A minibinder against the chemotaxis protein CheW

The starting design is a helical, 72-residue minibinder that rests its third and fourth helices mainly on strands of CheW, here from a Deltaproteobacteria bacterium. Every structure and effect described is computed, and none rests on a binding measurement.

Target sequence: MVEKKEKSKELKLACFSLAGQSYAIDITNIRQIIRPSKIRPLIQAPKFVEGVINLRGAVIPVIDLRKRFEISSNLDKEPRIIIVTVEKQVVGMVVDEVSEVITISQDQVQPPPRLRGIPTRFLYGACQWNNEILIILDLSELLTSEEKVSLSEIKKTIRKEQVNNDSSMS

Starting design: GEEEARRIMEELVKLVRNGDKKYEKIIKKIGKEDLELLRVLKEVTREEFKKEPDEALVYILAFIEEELKKNQ

The predicted pose of the binder on its target:
């Protein structure tokens, strides 16, 4: 109905870290946040896929953002997997820590700084939060059209294998 | 207090997990009637999110933040 701040759009973000740097994504992309489960590597999978996890029967491919962004991983943290939807694809992203949910005004968003290892197309912007730079990712640009097709094929193949195994157990 | 806020947070989580949008109405009502309780609810929920991040808490925190801004 009536909007109090009609001039500026608000962004609702979930914040996470990769190697000590804070990142954020739009909460509308988040389906689930889980503790690490065993990622099943797939030798023949494309390089951008770390492997798959089984979440209540659903096969979900997992991308390691630290590897995609050429960032060193830190195994001393309690990592999480954020399950997101990216243009009709459900993928998991491994992150070092999930810490905050915040709301900022679009007016607070600045052009992202130039970041080594991270193509600018992955970046929606940046803002100041708690005296730190928060890097806002554009998940719609995270996967190429080719990668989206590959993810769909991987999920279809593994799901079919799983269904066949269940049927043969009677 | 914190005890009441924790009980409310647990109820909100159940509602979100069941897809019940009533959680939004509950938060709105608290913001209109007891803004201090809403602030305590925010802090209790933030502490829980830090301990055990969960998608239900994401939506709850986002809506609490929106209501705090509307009522300030």
């Amino acid at each position: 109905m009536v909007e109090k701040k009609e001039k500026s759009k608000e962004l609702k973000l979930a914040c996470f870290s990769l190697a000590g740097q804070s990142y954020a994504i739009d909460i509308t992309n988040i389906r689930q946040i889980i503790r690490p489960s065993k990622i099943r590597p797939l030798i023949q999978a494309p390089k951008f896929v770390e492997g798959v996890i089984n979440l209540r029967g659903a096969v979900i491919p997992v991308i390691d953002l630290r590897k995609r962004f050429e960032i060193s991983s830190n195994l001393d943290k309690e990592p999480r997997i954020i399950i997101v939807t990216v243009e009709k694809q459900v993928v998991g992203m491994v992150v070092d820590e999930v810490s905050e949910v915040i709301t900022i005004s679009q007016d607070q968003v600045q052009p992202p700084p130039r970041l080594r290892g991270i193509p600018t197309r992955f970046l929606y912007g940046a803002c100041q939060w708690n005296n730190e730079i928060l890097i806002i990712l554009d998940l719609s640009e995270l996967l190429t059209s080719e990668e989206k097709v590959s993810l769909s094929e991987i999920k279809k193949t593994i799901r079919k294998e799983q269904v066949n195994n269940d049927s043969s157990m009677s | 207090g914190e005890e009441e806020a924790r009980r409310i947070m647990e109820e909100l989580v159940k509602l979100v997990r069941n897809g019940d949008k009533k959680y939004e109405k509950i938060i709105k009502k608290i913001g209109k009637e007891d803004l201090e309780l809403l602030r305590v609810l925010k802090e209790v929920t933030r502490e829980e999110f830090k301990k055990e991040p969960d998608e239900a808490l994401v939506y709850i925190l986002a809506f609490i933040e929106e209501e705090l801004k509307k009522n300030q």

The binder's Phe49, Pro53, Val58 and Leu61 cover a largely nonpolar patch formed by CheW's Ile27, Ile33, Val98 and Val101. Its Glu55 and Tyr59 hydrogen-bond to the target backbone, while Arg46, Glu52, Glu66 and Lys69 pair with CheW's Glu100, Arg35, Lys12 and Glu10, respectively. All mutations are in the binder. Each mutant is made from, and compared with, the reference, meaning the best design so far.

Mutant 1. Phe49 to Gly, Glu55 to Asp and Ala62 to Met are predicted to diminish binding sharply. No reliable pose emerges, so explanations are inferences from the reference. There, Phe49 in helix 3 lies across CheW's Ile33 and Val98 through Val101, a surface glycine cannot cover. In helix 4, aspartate shortens the reach of position 55, and methionine may crowd position 62.

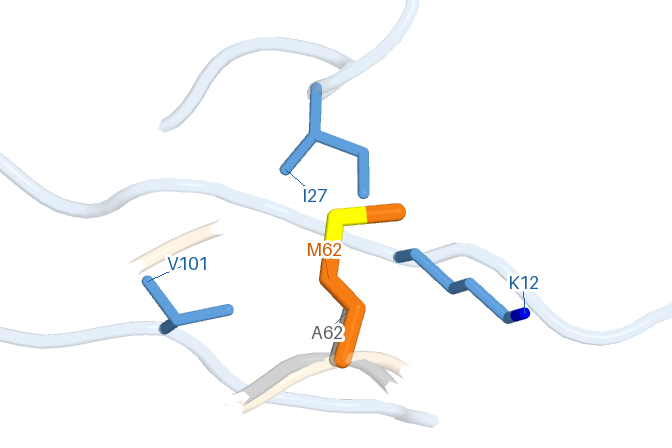
Ala62 to Met, overlaid on the reference pose near CheW's Lys12, Ile27 and Val101, with the old side chain gray, the new orange and target residues blue. Here and below, any dashes link polar atoms that lie close in one sampled model; the text follows the consensus of the predictions, so the two can differ.

Mutant 2. Glu55 to Asn, Val58 to Ile and Leu61 to Val, all in helix 4, are predicted to destabilize the complex greatly. Placement becomes uncertain. Glu55 normally lies against CheW's Arg31 and Gln32 and bonds to its Ile33 backbone, which asparagine may not reach. The other mutations reshape the nonpolar contact with target Val101.

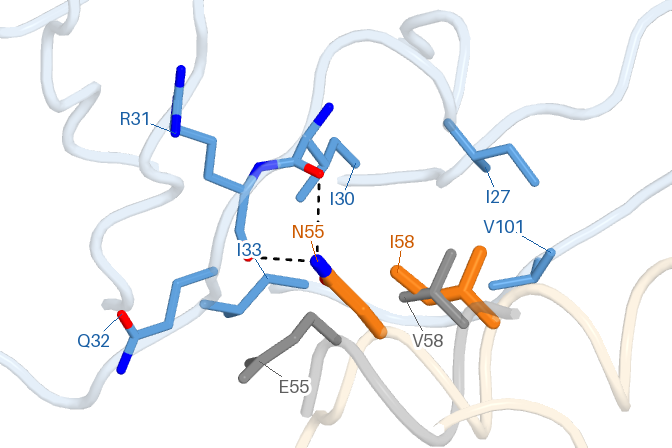
Glu55 to Asn and Val58 to Ile beside CheW's Ile27, Arg31, Gln32, Ile33 and Val101.

Mutant 3. With Glu65 to Lys, Glu66 to Tyr and Lys70 to Ala, predicted binding is much diminished. The model finds no convincing arrangement. Tyrosine cannot keep Glu66's salt bridge to CheW's Lys12, and these helix 4 mutations together make the region facing that lysine less acidic.

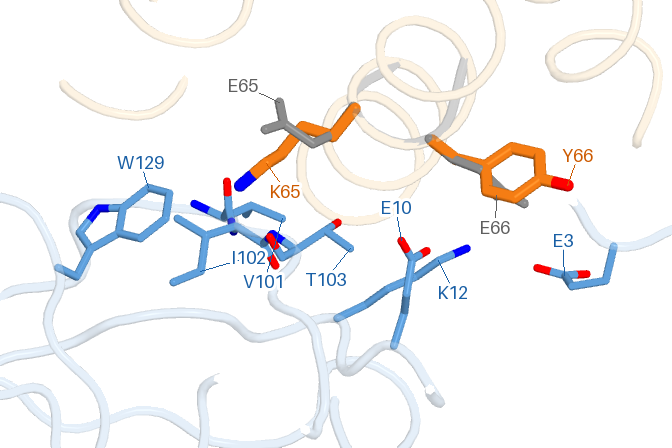
Glu65 to Lys and Glu66 to Tyr, overlaid on the reference pose near CheW's Glu10, Lys12 and Thr103.

Mutant 4. Tyr59 to His and Lys69 to Ala are predicted to diminish binding. Tyr59's hydrogen bond to CheW's Ile30 backbone and Lys69's salt bridge to its Glu10 both disappear, and neither replacement keeps a lasting contact. The binder's Pro53 gains packing against target Ile33, apparently too little to compensate.

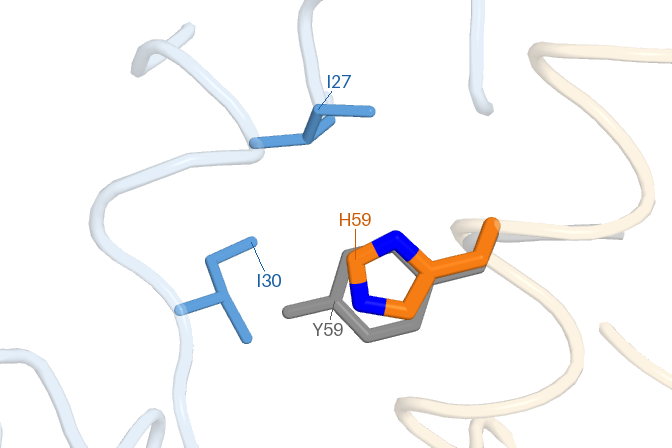
Tyr59 to His near CheW's Ile27 and Ile30.

Mutant 5. Lys50 to Asp and Leu61 to Met are predicted to destabilize the complex severely. The binder has no dependable position. Lys50, in helix 3, only grazes CheW's Ser99 and Glu100, but aspartate would bring a negative charge near that glutamate. Methionine may also fit target Val101 less snugly than branched leucine.

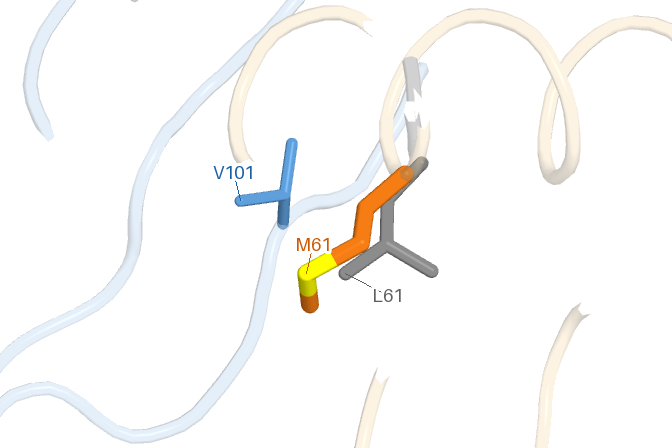
Leu61 to Met beside CheW's Val101.

Mutant 6. Pro53 to Gln, Tyr59 to Arg and Ala62 to Val are predicted to diminish binding greatly. Without a trustworthy pose, the cause is open. Pro53 rests on CheW's Val98 and probably stiffens the loop between helices 3 and 4, whereas glutamine is flexible and polar. Arginine brings charge near target Ile27, and valine adds bulk at position 62.

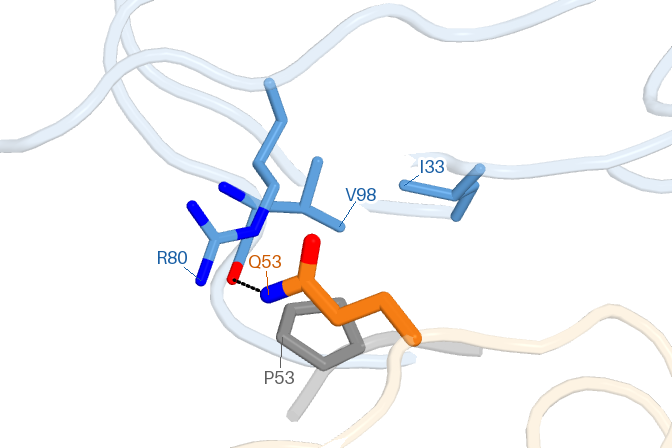
Pro53 to Gln near CheW's Ile33, Arg80 and Val98.

Mutant 7. Lys69 to Tyr and Lys70 to Arg, at the end of helix 4, are predicted to destabilize the complex markedly. No clear docking results. Tyrosine forfeits the salt bridge to CheW's Glu10, while Lys70 has no regular partner. Alanine at 69 also loses that bridge yet retains a pose, so the bridge alone seems an incomplete explanation.

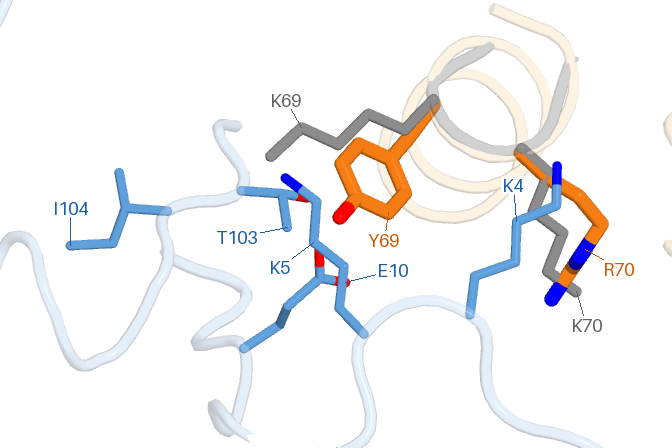
Lys69 to Tyr and Lys70 to Arg, overlaid on the reference pose near CheW's Lys4, Lys5 and Glu10.

Mutant 8. Lys50 to Arg and Glu65 to Gln are predicted to boost binding. Both original residues merely brush the target. Arg50 now forms a salt bridge with CheW's Glu100, and Gln65 hydrogen-bonds to the backbone of its Val101 and Thr103 and to the Thr103 side chain. An amide can both donate and accept hydrogen bonds, which plausibly suits an exposed strand. The mutations' separate shares are unknown, and both enter the new reference.

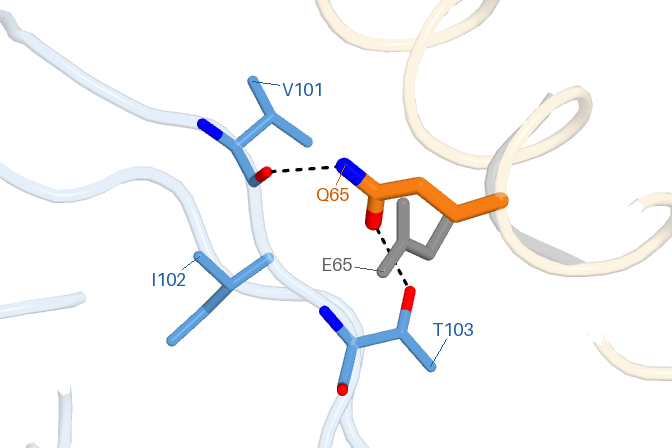
Glu65 to Gln beside CheW's Val101, Ile102 and Thr103.

Mutant 9. Glu52 to Ala, Asp54 to Ala and Glu66 to Asp are predicted to destabilize the complex. In the loop, position 52 exchanges its salt bridge to CheW's Arg35 for a glancing contact with Arg80, while position 54 still only skims target Ile33. Asp66 keeps the bridge to CheW's Lys12 but sits close to its Glu10. Lost attraction and new repulsion could both contribute.

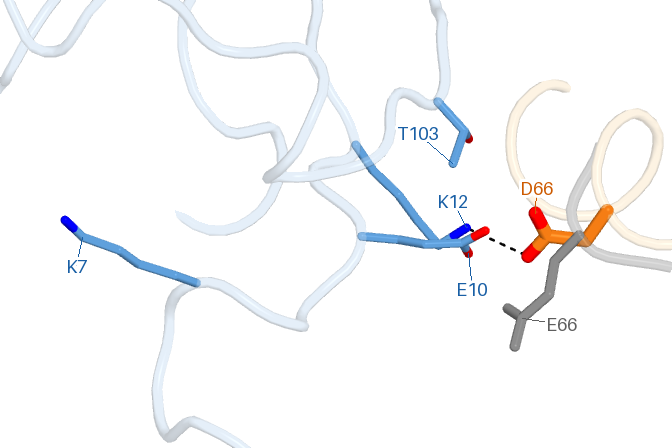
Glu66 to Asp near CheW's Lys7, Glu10, Lys12 and Thr103.

Mutant 10. Combining Glu52 to Asp, Tyr59 to Trp and Glu67 to Tyr is predicted to diminish binding steeply. The pose is unresolved. In this reference, Tyr59 packs against CheW's Ile27 and bonds to the backbone of Ile27 and Ile30, where tryptophan may be too large. Aspartate may fall short of target Arg35, and Glu67 has no steady contact to lose.

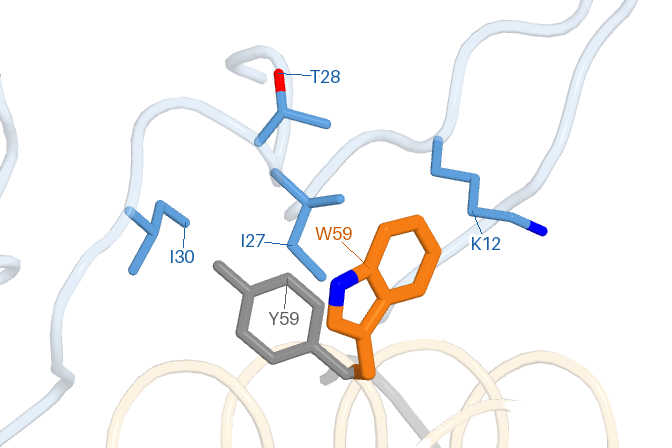
Tyr59 to Trp near CheW's Lys12, Ile27, Thr28 and Ile30.

Mutant 11. Phe49 to Arg and Glu52 to Trp are predicted to destabilize the complex drastically. No credible binding mode remains. Arginine would set a charge on the patch around CheW's Ile33, Val98 and Val101, probably a poor substitute for a nonpolar ring. Tryptophan, meanwhile, cannot form the salt bridge with target Arg35.

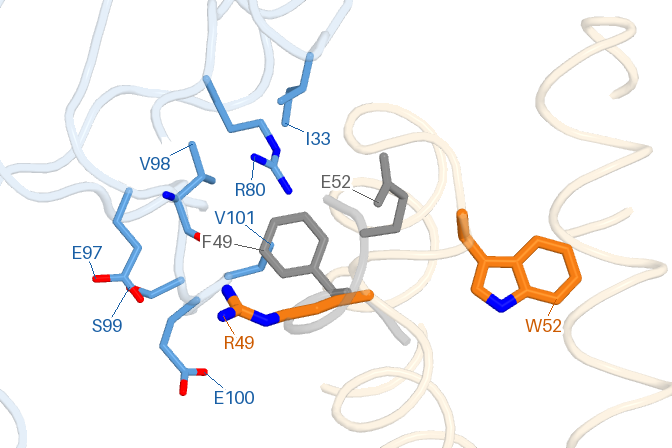
Phe49 to Arg and Glu52 to Trp, overlaid on the reference pose near CheW's Ile33, Arg80, Val98 and Val101.

Mutant 12. After Arg46 to Phe and Glu55 to Gly, predicted binding is heavily diminished. The binder cannot be placed with assurance. Helix 3 gives up Arg46's salt bridge to CheW's Glu100. Glycine leaves no side chain to meet target Arg31, Gln32 or Ile33, and may loosen helix 4.

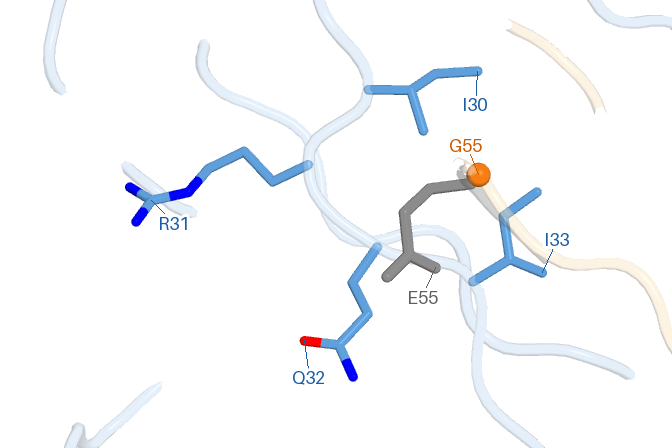
Glu55 to Gly, overlaid on the reference pose near CheW's Arg31, Gln32 and Ile33.

Mutant 13. Pro53 to Ala, Val58 to Asn and Ala62 to Val are predicted to destabilize the complex greatly. The resulting geometry is doubtful. Asparagine puts a polar group where Val58 meets CheW's Ile27 and Val101, and alanine removes the ring resting on its Val98. Ala62 now packs against target Lys12, perhaps leaving little room for valine.

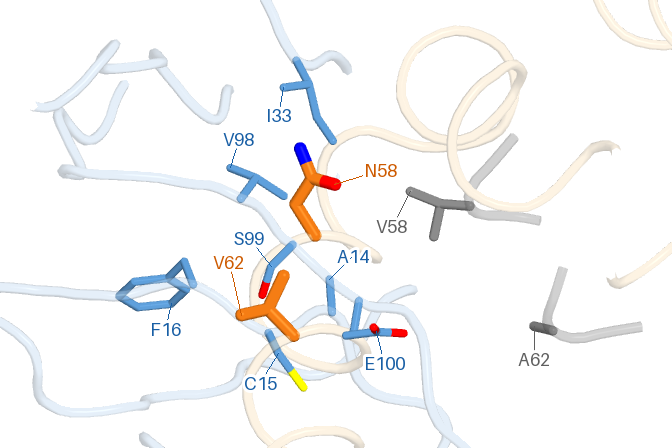
Val58 to Asn and Ala62 to Val, with CheW's Ala14, Phe16, Ile33 and Val98.

Mutant 14. Glu55 to Gln and Tyr59 to Leu are predicted to diminish binding sharply. The model settles on no firm pose. Glutamine keeps glutamate's length but lacks its charge, which may matter beside CheW's Arg31 and the Ile33 backbone. Leucine lacks the flat ring that lies against target Ile27.

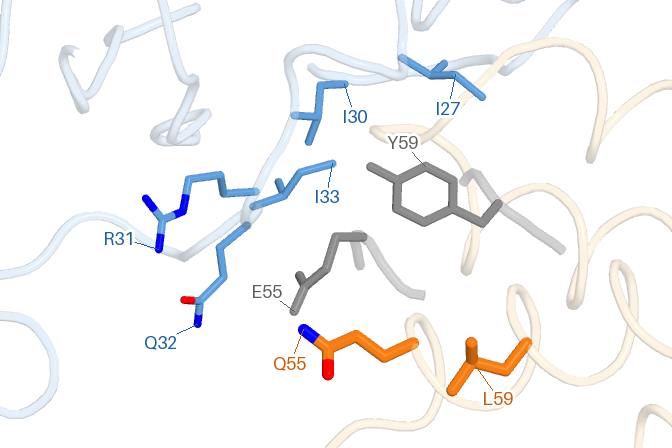
Glu55 to Gln and Tyr59 to Leu near CheW's Ile27, Ile30, Arg31 and Ile33.

Mutant 15. Met9 to Arg, Tyr59 to Phe and Glu67 to Gln are predicted to stabilize the complex. Phe59 still packs against CheW's Ile27 but loses the backbone hydrogen bonds, suggesting that the ring matters more than the hydroxyl. Positions 9, in helix 1, and 67 make no persistent target contact before or after. The contacts do not explain the gain, and all three mutations pass into the reference together.

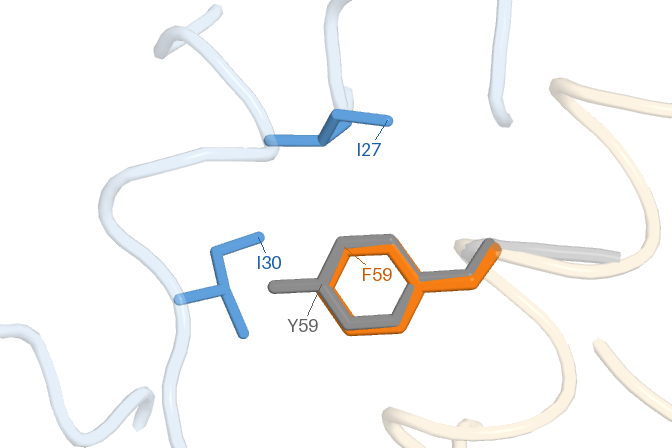
Tyr59 to Phe beside CheW's Ile27 and Ile30.

Mutant 16. Lys21 to Glu, Glu36 to Asp and Val40 to Thr are predicted to diminish binding severely. Confidence in the pose is lost, although none of these residues in helices 2 and 3 regularly touches CheW. Contacts offer no explanation, but aspartate and threonine are weak helix formers and might unsettle the fold.

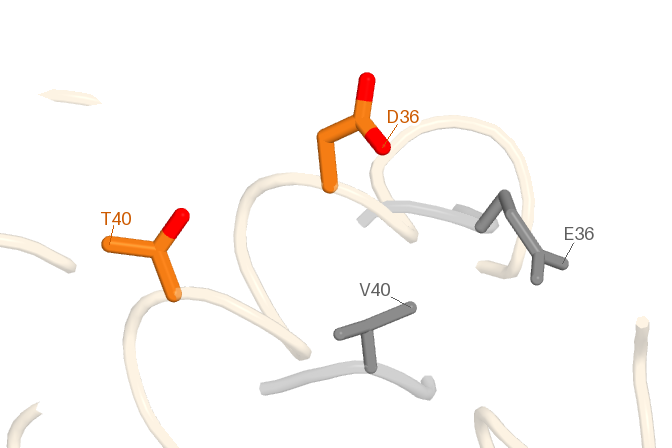
Glu36 to Asp and Val40 to Thr, overlaid on the reference pose with no target residue close enough to draw.

Mutant 17. Arg17 to Lys and Glu48 to Gln, in helices 1 and 3, are predicted to destabilize the complex strongly. No well-defined pose survives. Neither original residue holds a stable contact with CheW, so the interface does not account for the result.

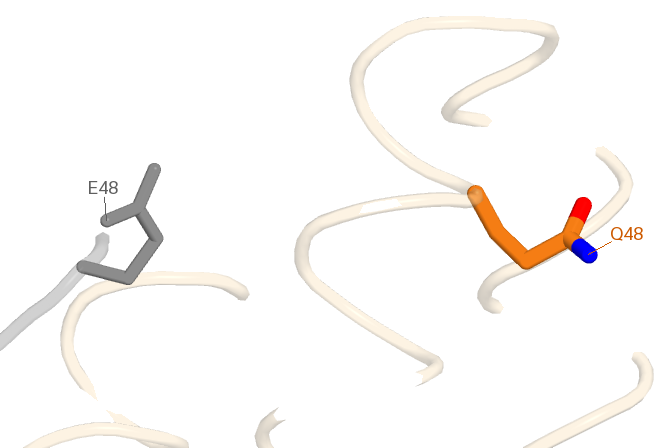
Glu48 to Gln, overlaid on the reference pose with no target residue close enough to draw.

The best design is mutant 15, which carries Arg9, Arg50, Phe59, Gln65 and Gln67. It has a confidently modelled interface and is predicted to bind far better than the starting design.

Final design: GEEEARRIREELVKLVRNGDKKYEKIIKKIGKEDLELLRVLKEVTREEFRKEPDEALVFILAFIQEQLKKNQ

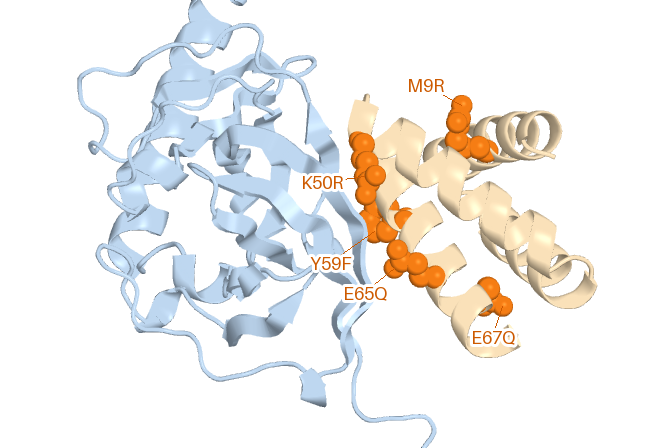
The final complex, with CheW pale blue, the binder pale orange and side chains that differ from the start as orange spheres.

Because the mutations come in groups, preferences at single positions remain inferences. The predictions favor a nonpolar center, with the binder's Phe49, Pro53, Val58, Phe59 and Leu61 covering CheW's Ile27, Ile33, Val98 and Val101, and a small alanine at 62. Along the target backbone, they favor Glu55 at Ile33 and Gln65 at Val101 and Thr103. Around the rim, they favor long, complementary charges: Arg46 and Arg50 for CheW's Glu100, Glu52 for its Arg35, Glu66 for its Lys12 and Lys69 for its Glu10. They disfavor polar or resized side chains in the center, shortened or neutralized acids at 52, 55 and 66, and negative charge near target Glu10 or Glu100. Even mild changes away from the interface can carry a large predicted cost.